# Tuning a nanobody against an Acidithrix DUF5655 protein

The target is a DUF5655 domain-containing protein from Acidithrix, possibly just one domain of it.

Target sequence: MTDELEPISSVDMVAAALRADTSDLNLLGQALSSKLESLLPAGMVEVRREKSLSNRFSKREGKVIALTIRTNNQVLELNQDKPGHINPQISQSVKGVVISRRSVELDDWLLALASELTALAASNANARNALINLLG

Starting nanobody: QVQLVESGGGLVQAGGSLRLSCAASGISLRYKSLAWYRQDPGKQRALVARIGFLGGIKYDDSVKGRFTISRDNAKNTVHLQMNSLKPEDTAVYYCNAYRVLTDTNYWGQGTQVTVSS

Structure prediction before any mutation:
């Protein structure tokens, strides 16, 4: 008889749906921000981009260099700490104050994000509907 | 009670192969980052290979192309195929599972790998 097993419910499906088949932060950050903008209230997702020096005729937004998701008790970050290298981080926050930060692997970061989205969907009908649409 | 049990270590001549296995009981490996670490006497454990729950893989540079990490969620196991072994690969190898949601590491007791020249 096995001990307590991890739930295999919607959290792993959400994590899989969030994953882009790329390790390029620009592509991953664009894919995630696109999916998350319809799921989350404004202000929970912050995208930081490199600034373009060509302002006059450039209609392109700069490449994504950081993605930050702030929930009630965590801050989930994807940062480019050098070209082509993603540094996923999870911070614990209490009343808006970050009390710890750790680097994790991308799969673990996606699982943490999926867990936060699933929790939000439990208490927010718009988030629930958007999460259902994400799962397809 | 949670238990990770390594097997498959032993003595092998240089150029040979070993397959390490790690079986878990008391926890599911499904949603965990799984890894093999090595430890040399008097040193801290060093990462050899890691595989995420969605299949993302990382290797230490010294083993790339020679070692292959894999996981079998249905059997609740993680494996390390070690090919083209060198005397420098001699160490105690540990299985690790990491649960990000609680920032918790689970460790096996280790298995000795010895590569003779």
């Amino acid at each position: 008889m096995t001990d307590e097993l991890e739930p295999i419910s919607s959290v792993d499906m959400v994590a899989a749906a969030l994953r882009a088949d790329t390790s390029d932060l620009n592509l991953l950050g664009q894919a995630l921000s696109s999916k998350l903008e319809s799921l989350l209230p404004a202000g929970m997702v912050e995208v930081r981009r490199e600034k373009s020096l060509s302002n006059r005729f450039s209609k392109r937004e700069g490449k994504v260099i950081a993605l930050t998701i702030r929930t009630n008790n965590q801050v989930l970050e994807l940062n480019q700490d050098k070209p082509g290298h993603i540094n996923p981080q999870i911070s614990q926050s209490v009343k808006g104050v970050v009390i710890s930060r750790r680097s994790v692997e991308l799969d673990d970061w996606l699982l943490a994000l999926a867990s936060e989205l699933t929790a939000l969907a439990a208490s927010n009908a718009n988030a629930r509907n958007a999460l259902i649409n994400l799962l397809g | 009670q949670v238990q990770l049990v390594e097997s498959g270590g032993g003595l092998v001549q240089a150029g040979g192969s070993l397959r390490l296995s790690c079986a878990a009981s008391g926890i599911s490996l499904r949603y965990k980052s799984l890894a093999w670490y090595r430890q040399d006497p008097g040193k801290q454990r060093a990462l050899v290979a890691r595989i995420g729950f969605l299949g993302g893989i990382k290797y230490d540079d010294s083993v790339k192309g020679r070692f292959t990490i894999s996981r079998d969620n249905a059997k609740n196991t993680v494996h390390l195929q070690m090919n083209s072994l060198k005397p420098e690969d001699t160490a105690v190898y540990y299985c690790n599972a990491y649960r990000v949601l609680t920032d918790t590491n689970y460790w096996g007791q280790g298995t000795q790998v010895t590569v003779s020249s």

The site combines a helical surface, including Asp12, Ala15, Asp107 and Leu111, with Arg102 on a strand and Arg19 and Glu105 in loops. Numbering is sequential along each chain, with no antibody scheme. All structures and effects here are predictions, and real binding may differ.

Changes are always to the nanobody, and the residues they contact are the target's. Each variant is compared with the parent sequence, the best design so far.

## Gly26Asn and Tyr98Glu

Gly26 in CDR1 has no steady target contact, while Tyr98 in CDR3 hydrogen-bonds to Arg102. The modelled interaction gets weaker, and the variant has no reliable pose. Glutamate might pair with arginine, but it may be too short here, and Asn26 could also be responsible.

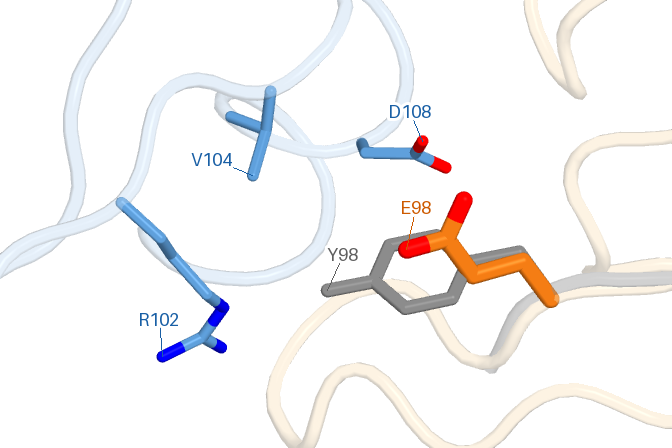
Tyr98Glu on the parent's pose near Arg102, Val104 and Asp108, with the old side chain gray, the new one orange and target residues blue. Only one of the repeated predictions is pictured each time, with dashes for its possible hydrogen bonds; only those that persist from model to model count as bonds in the text.

## Leu54Tyr and Lys58Phe

In CDR2, Leu54 rests against Ala16, Arg19 and Asp107, and its backbone hydrogen-bonds to Asp107. Lys58 forms a salt bridge with Glu105. This pair weakens the modelled interaction and leaves the placement uncertain. Tyrosine may be too bulky for leucine's place against the helices.

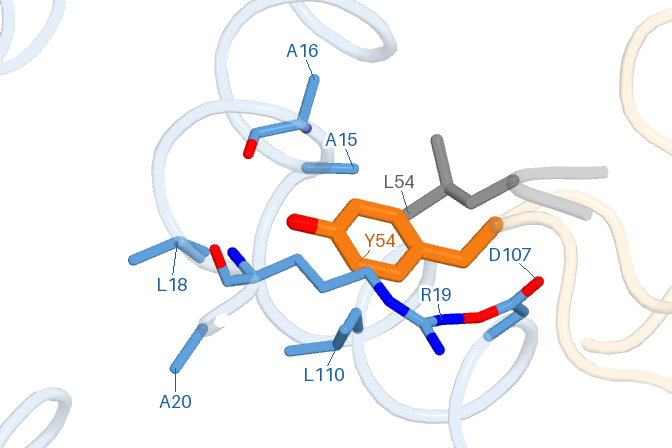
Leu54Tyr on the parent's pose, beside Ala16, Arg19 and Asp107.

## Arg30His and Tyr106Ser

Arg30 in CDR1 makes a salt bridge with Asp12, and Tyr106 in CDR3 has no lasting contact. The modelled interaction gets stronger, so this variant becomes the parent sequence.

His30 hydrogen-bonds to Asp12 and lies against it, while Ser106 stays off the target. The nanobody's Tyr31 gains Val11, and its Leu54 trades Ala16 for Leu110. A compact polar partner may suit Asp12, though the credit cannot be divided between the changes.

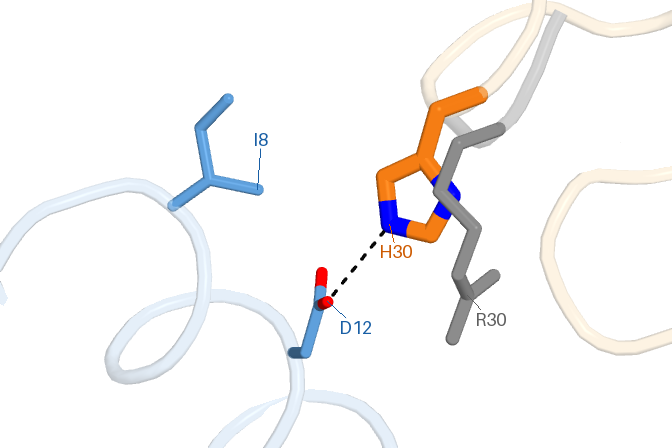
Arg30His beside Ile8 and Asp12.

## Phe53Tyr and Lys58Tyr

Phe53 in CDR2 sits against Asp12, Ala15 and Leu111, and Lys58 pairs with Glu105. The modelled interaction is much weaker, with no dependable pose. One possibility is that Tyr53 pushes a hydroxyl into a largely nonpolar patch.

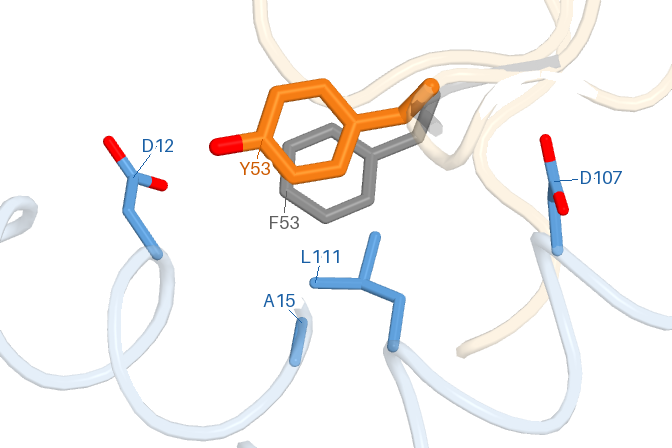
Phe53Tyr on the parent's pose, among Asp12, Ala15, Asp107 and Leu111.

## Arg50Asn and Asp103Gln

Arg50 in CDR2 forms a salt bridge with Glu105, and Asp103 in CDR3 forms one with Arg102. Neutralizing both sharply weakens the modelled interaction, and no clear pose emerges. Amides can hydrogen-bond, but probably cannot replace the attraction between opposite charges.

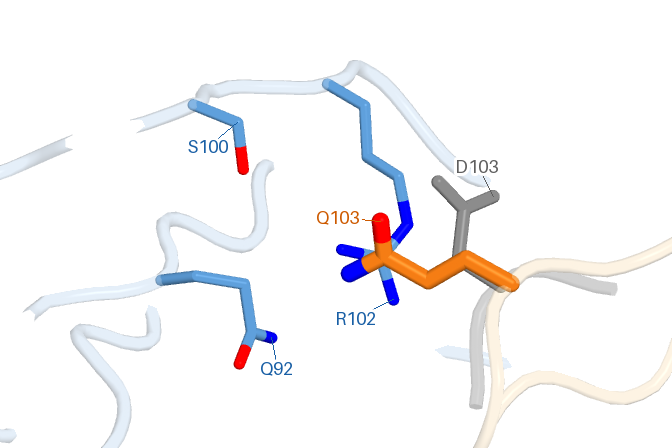
Asp103Gln on the parent's pose, near Gln92, Ser100 and Arg102.

## Tyr31Gln and Asp103Tyr

Tyr31 in CDR1 touches Val11, Asp12 and Leu111 and hydrogen-bonds to Asp12. Asp103 pairs with Arg102. A much weaker modelled interaction follows, without a trustworthy pose. Glutamine can still donate a hydrogen bond, so the lost charge at 103 is the likelier cause.

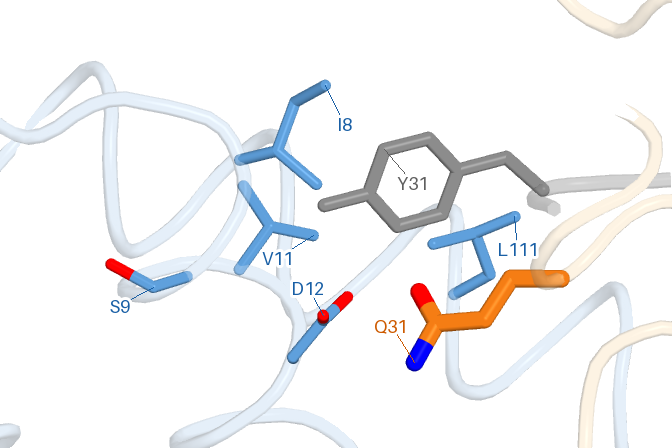
Tyr31Gln on the parent's pose, near Val11, Asp12 and Leu111.

## Tyr31Lys and Arg50Glu

Tyr31 hydrogen-bonds to Asp12 and reaches Val11 and Leu111, while Arg50 bridges to Glu105. The modelled interaction becomes far weaker and the pose unreliable. Glu50 would face a like charge, and that repulsion could outweigh anything Lys31 offers Asp12.

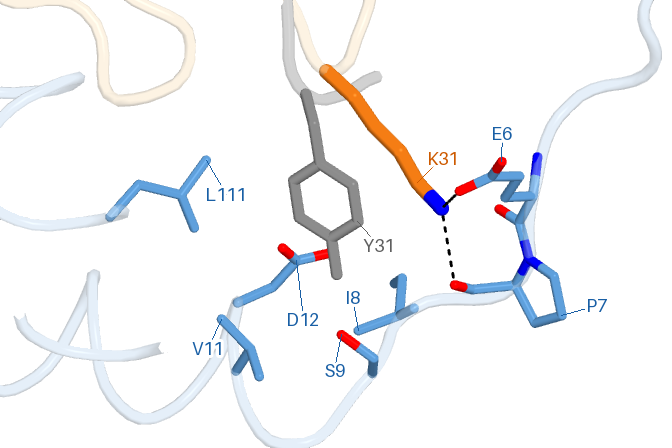
Tyr31Lys near Val11, Asp12 and Leu111.

## Tyr31Phe and Phe53Leu

Both old rings touch Asp12 and Leu111, and Tyr31 adds a hydrogen bond to Asp12. These conservative changes weaken the modelled interaction greatly, leaving no settled pose. Phe31 lacks the hydroxyl for that bond and Leu53 offers less flat surface, so either could matter.

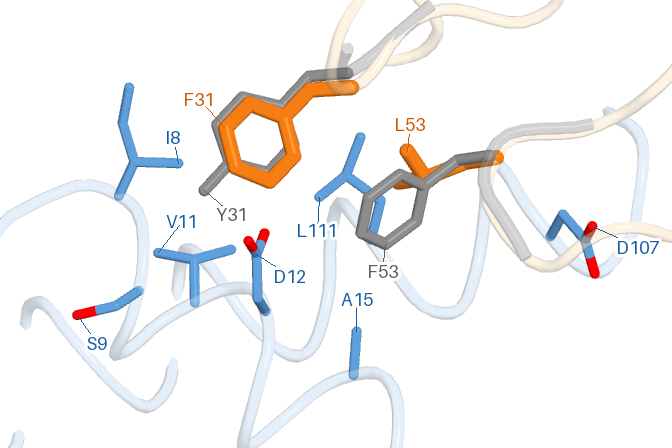
Tyr31Phe and Phe53Leu on the parent's pose, around Asp12, Ala15 and Leu111.

## Leu29Phe and Val100Ile

Leu29 in CDR1 makes no steady contact. Val100 in CDR3 nestles against Asp108 and Leu111, with a backbone hydrogen bond to Arg102. The modelled interaction is far weaker, and the placement is doubtful. Isoleucine's extra carbon may crowd a snug position, or Phe29 may reshape its loop.

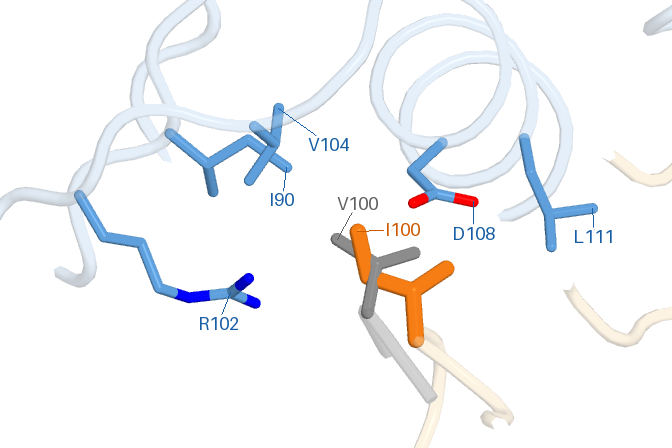
Val100Ile among Ile90, Arg102, Asp108 and Leu111.

## Leu54Val and Val100Ile

Leu54 now contacts Ala15, Arg19, Asp107 and Leu110, with backbone hydrogen bonds to Arg19 and Asp107. Val100 lies against Asp108 and Leu111. The result is a much weaker modelled interaction with no convincing pose. The repeat casts suspicion on Ile100, although Val54 may also be too short to fill its place.

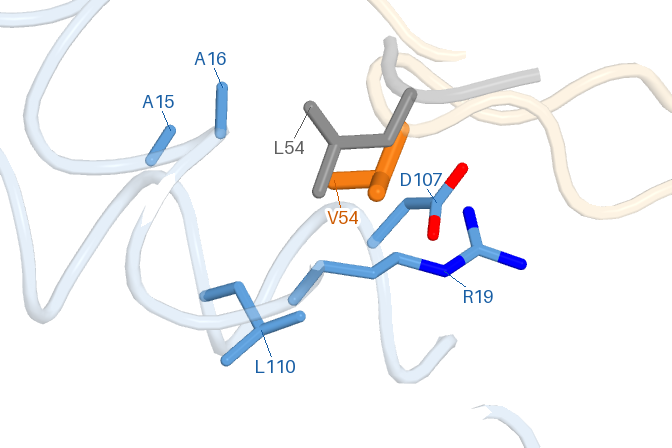
Leu54Val on the parent's pose, near Ala15, Arg19, Asp107 and Leu110.

## Tyr31Gln and Leu54Ile

Tyr31 contacts Val11, Asp12 and Leu111, and Leu54 contacts Ala15, Arg19, Asp107 and Leu110. Together the changes strengthen the modelled interaction, and both pass into the parent sequence.

Gln31 keeps the Asp12 hydrogen bond and the Leu111 contact, so a ring is unnecessary there. Ile54, the same size as leucine, adds Ala16 but loses the backbone bond to Arg19. The nanobody's Leu101 lets go of Ala112. This result suggests that Asp103Tyr was the trouble when Gln31 first appeared.

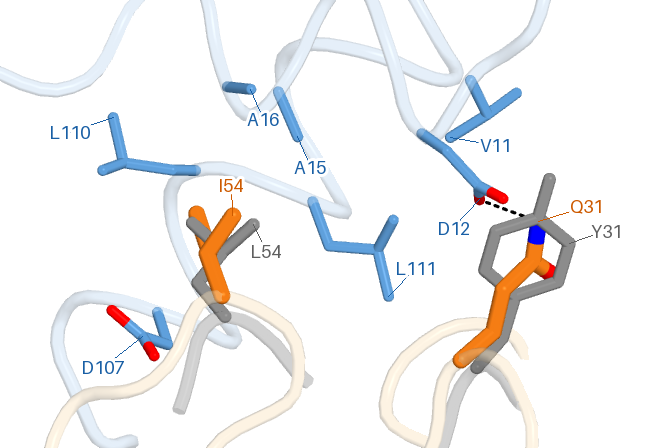
Leu54Ile and Tyr31Gln near Asp12, Ala15, Ala16, Leu110 and Leu111.

## Ile54Val and Asp103Leu

Ile54 touches Ala15, Ala16, Arg19, Asp107 and Leu110, and Asp103 pairs with Arg102. The modelled interaction weakens steeply, and the pose is unresolved. Valine probably covers less of the helical surface, while leucine cannot form the salt bridge.

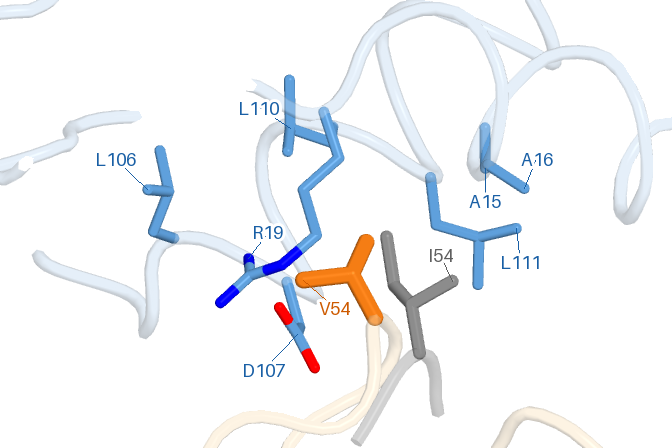
Ile54Val on the parent's pose, near Ala15, Ala16, Arg19 and Leu110.

## Arg50Asn, Ile54Tyr, Gly56Lys and Val100Glu

Arg50 pairs with Glu105 and Ile54 lies against the helices. The backbones of Gly56, in CDR2, and Val100 hydrogen-bond to Asp107 and Arg102, respectively. The modelled interaction gets far weaker, with no credible pose. Plausible causes include the lost salt bridge, bulk at 54 and a negative charge beside Asp108.

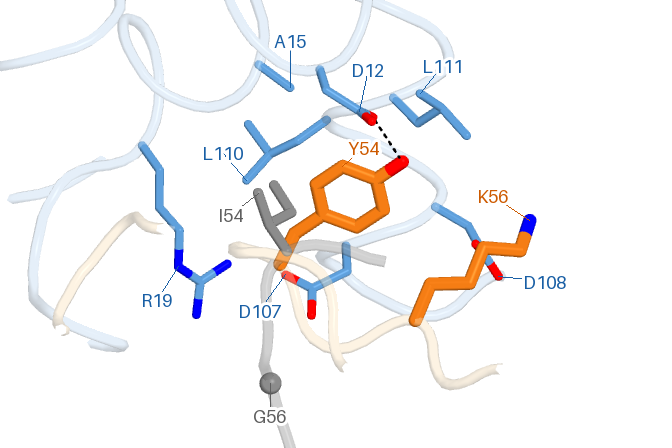
Ile54Tyr and Gly56Lys near Arg19, Asp107, Asp108 and Leu110.

## Arg50Lys, Gly56Asp, Leu101Arg and Asp103Trp

Arg50 and Asp103 bridge to Glu105 and Arg102, Gly56 bonds to Asp107, and Leu101 in CDR3 touches Leu111. This set makes the modelled interaction much weaker and the placement uncertain. Lys50 preserves its charge, but Trp103 does not. Asp56 may also repel Asp107, and Arg101 brings charge to a nonpolar contact.

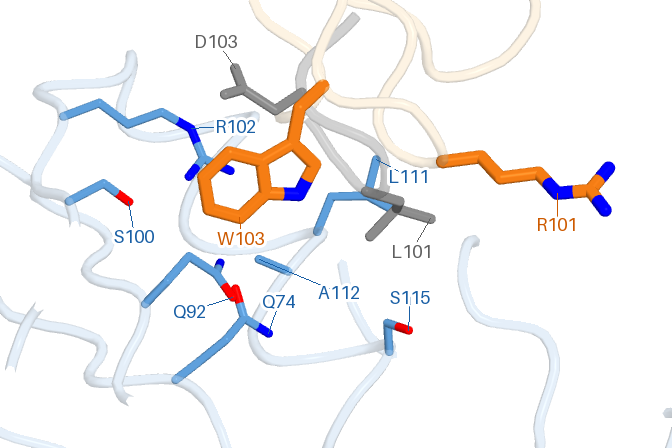
Asp103Trp and Leu101Arg on the parent's pose, near Arg102, Leu111 and Ser115.

## Gln31Leu and Asp103Gln

Gln31 hydrogen-bonds to Asp12 and touches Leu111, while Asp103 pairs with Arg102. The modelled interaction is again far weaker, with no reliable pose. Leu31 cannot supply the side-chain hydrogen bond nor Gln103 the charge, and both losses may contribute.

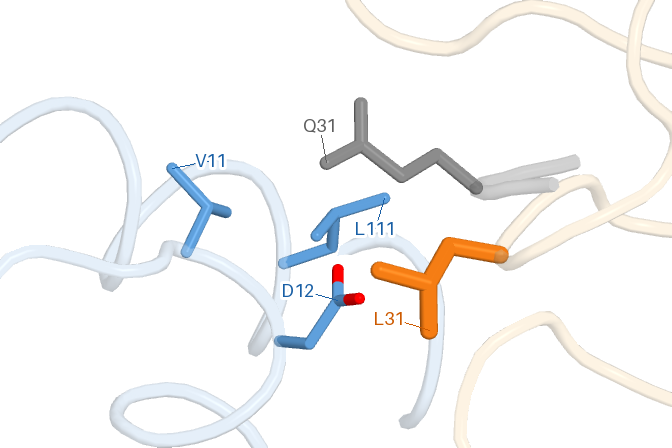
Gln31Leu on the parent's pose, beside Val11, Asp12 and Leu111.

## His30Tyr and Gly52Glu

His30 lies against Asp12 and hydrogen-bonds to it, and Gly52 in CDR2 only grazes Asp107. The modelled interaction weakens drastically, and no firm pose remains. Glu52 would add bulk and negative charge beside an acidic patch, a likely problem, though Tyr30 cannot be excluded.

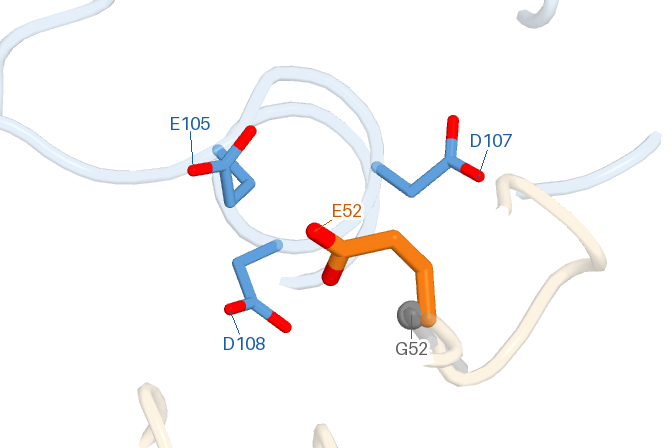
Gly52Glu near Glu105, Asp107 and Asp108.

## Ile54Leu, Gly56His, Lys58His and Leu101Phe

Ile54 rests on the helices around Ala15 and Leu110, and Gly56 bonds to Asp107 through its backbone. Lys58 pairs with Glu105, and Leu101 touches Leu111. The modelled interaction gets stronger, and all these changes are kept.

Leu54 regains the backbone bond to Arg19 and gives up Ala16. His56 preserves the Asp107 bond, and Phe101 reaches Ser115 as well as Leu111. His58 has no steady contact, so the old salt bridge appears dispensable in this setting. The nanobody's His30 no longer lies against Asp12, though their hydrogen bond remains, and its Val100 loses Leu111. The larger ring at 101 may help, but no change is isolated.

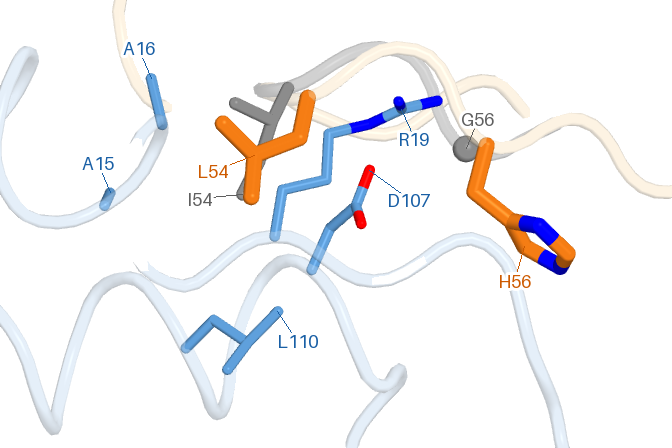
Ile54Leu and Gly56His near Ala15, Arg19, Asp107 and Leu110.

## The resulting design

This last variant is the best overall, with a confidently predicted interface and a far stronger modelled interaction than the start. It carries Arg30His, Tyr31Gln, Gly56His, Lys58His, Leu101Phe and Tyr106Ser.

Final nanobody: QVQLVESGGGLVQAGGSLRLSCAASGISLHQKSLAWYRQDPGKQRALVARIGFLGHIHYDDSVKGRFTISRDNAKNTVHLQMNSLKPEDTAVYYCNAYRVFTDTNSWGQGTQVTVSS

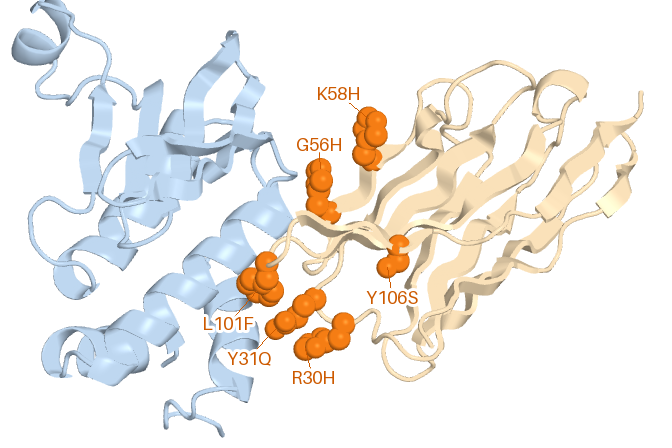
The final complex, with the target pale blue, the nanobody pale orange and side chains that differ from the start as orange spheres.

## What this target wants from a binder

The predictions favor salt bridges from the nanobody's Arg50 to the target's Glu105, and from its Asp103 to the target's Arg102. Every variant altering either has a weaker modelled interaction, though always alongside other changes. The nanobody's Tyr98 and the backbone of its Val100 also hydrogen-bond to that arginine.

On the helices, the predictions favor hydrogen-bonding side chains at nanobody positions 30 and 31, such as histidine and glutamine, facing the target's Asp12. They favor phenylalanine at 53 and phenylalanine or leucine at 101 against the target's Leu111, with leucine or isoleucine at 54. The backbone of nanobody residues 54 to 56 should stay within bonding reach of the target's Asp107.

Since changes are never tested singly, the warnings are tentative. The predictions disfavor valine or tyrosine at 54, side chains larger than valine at 100, purely nonpolar ones at 31, and new negative charges facing the target's Glu105, Asp107 and Asp108.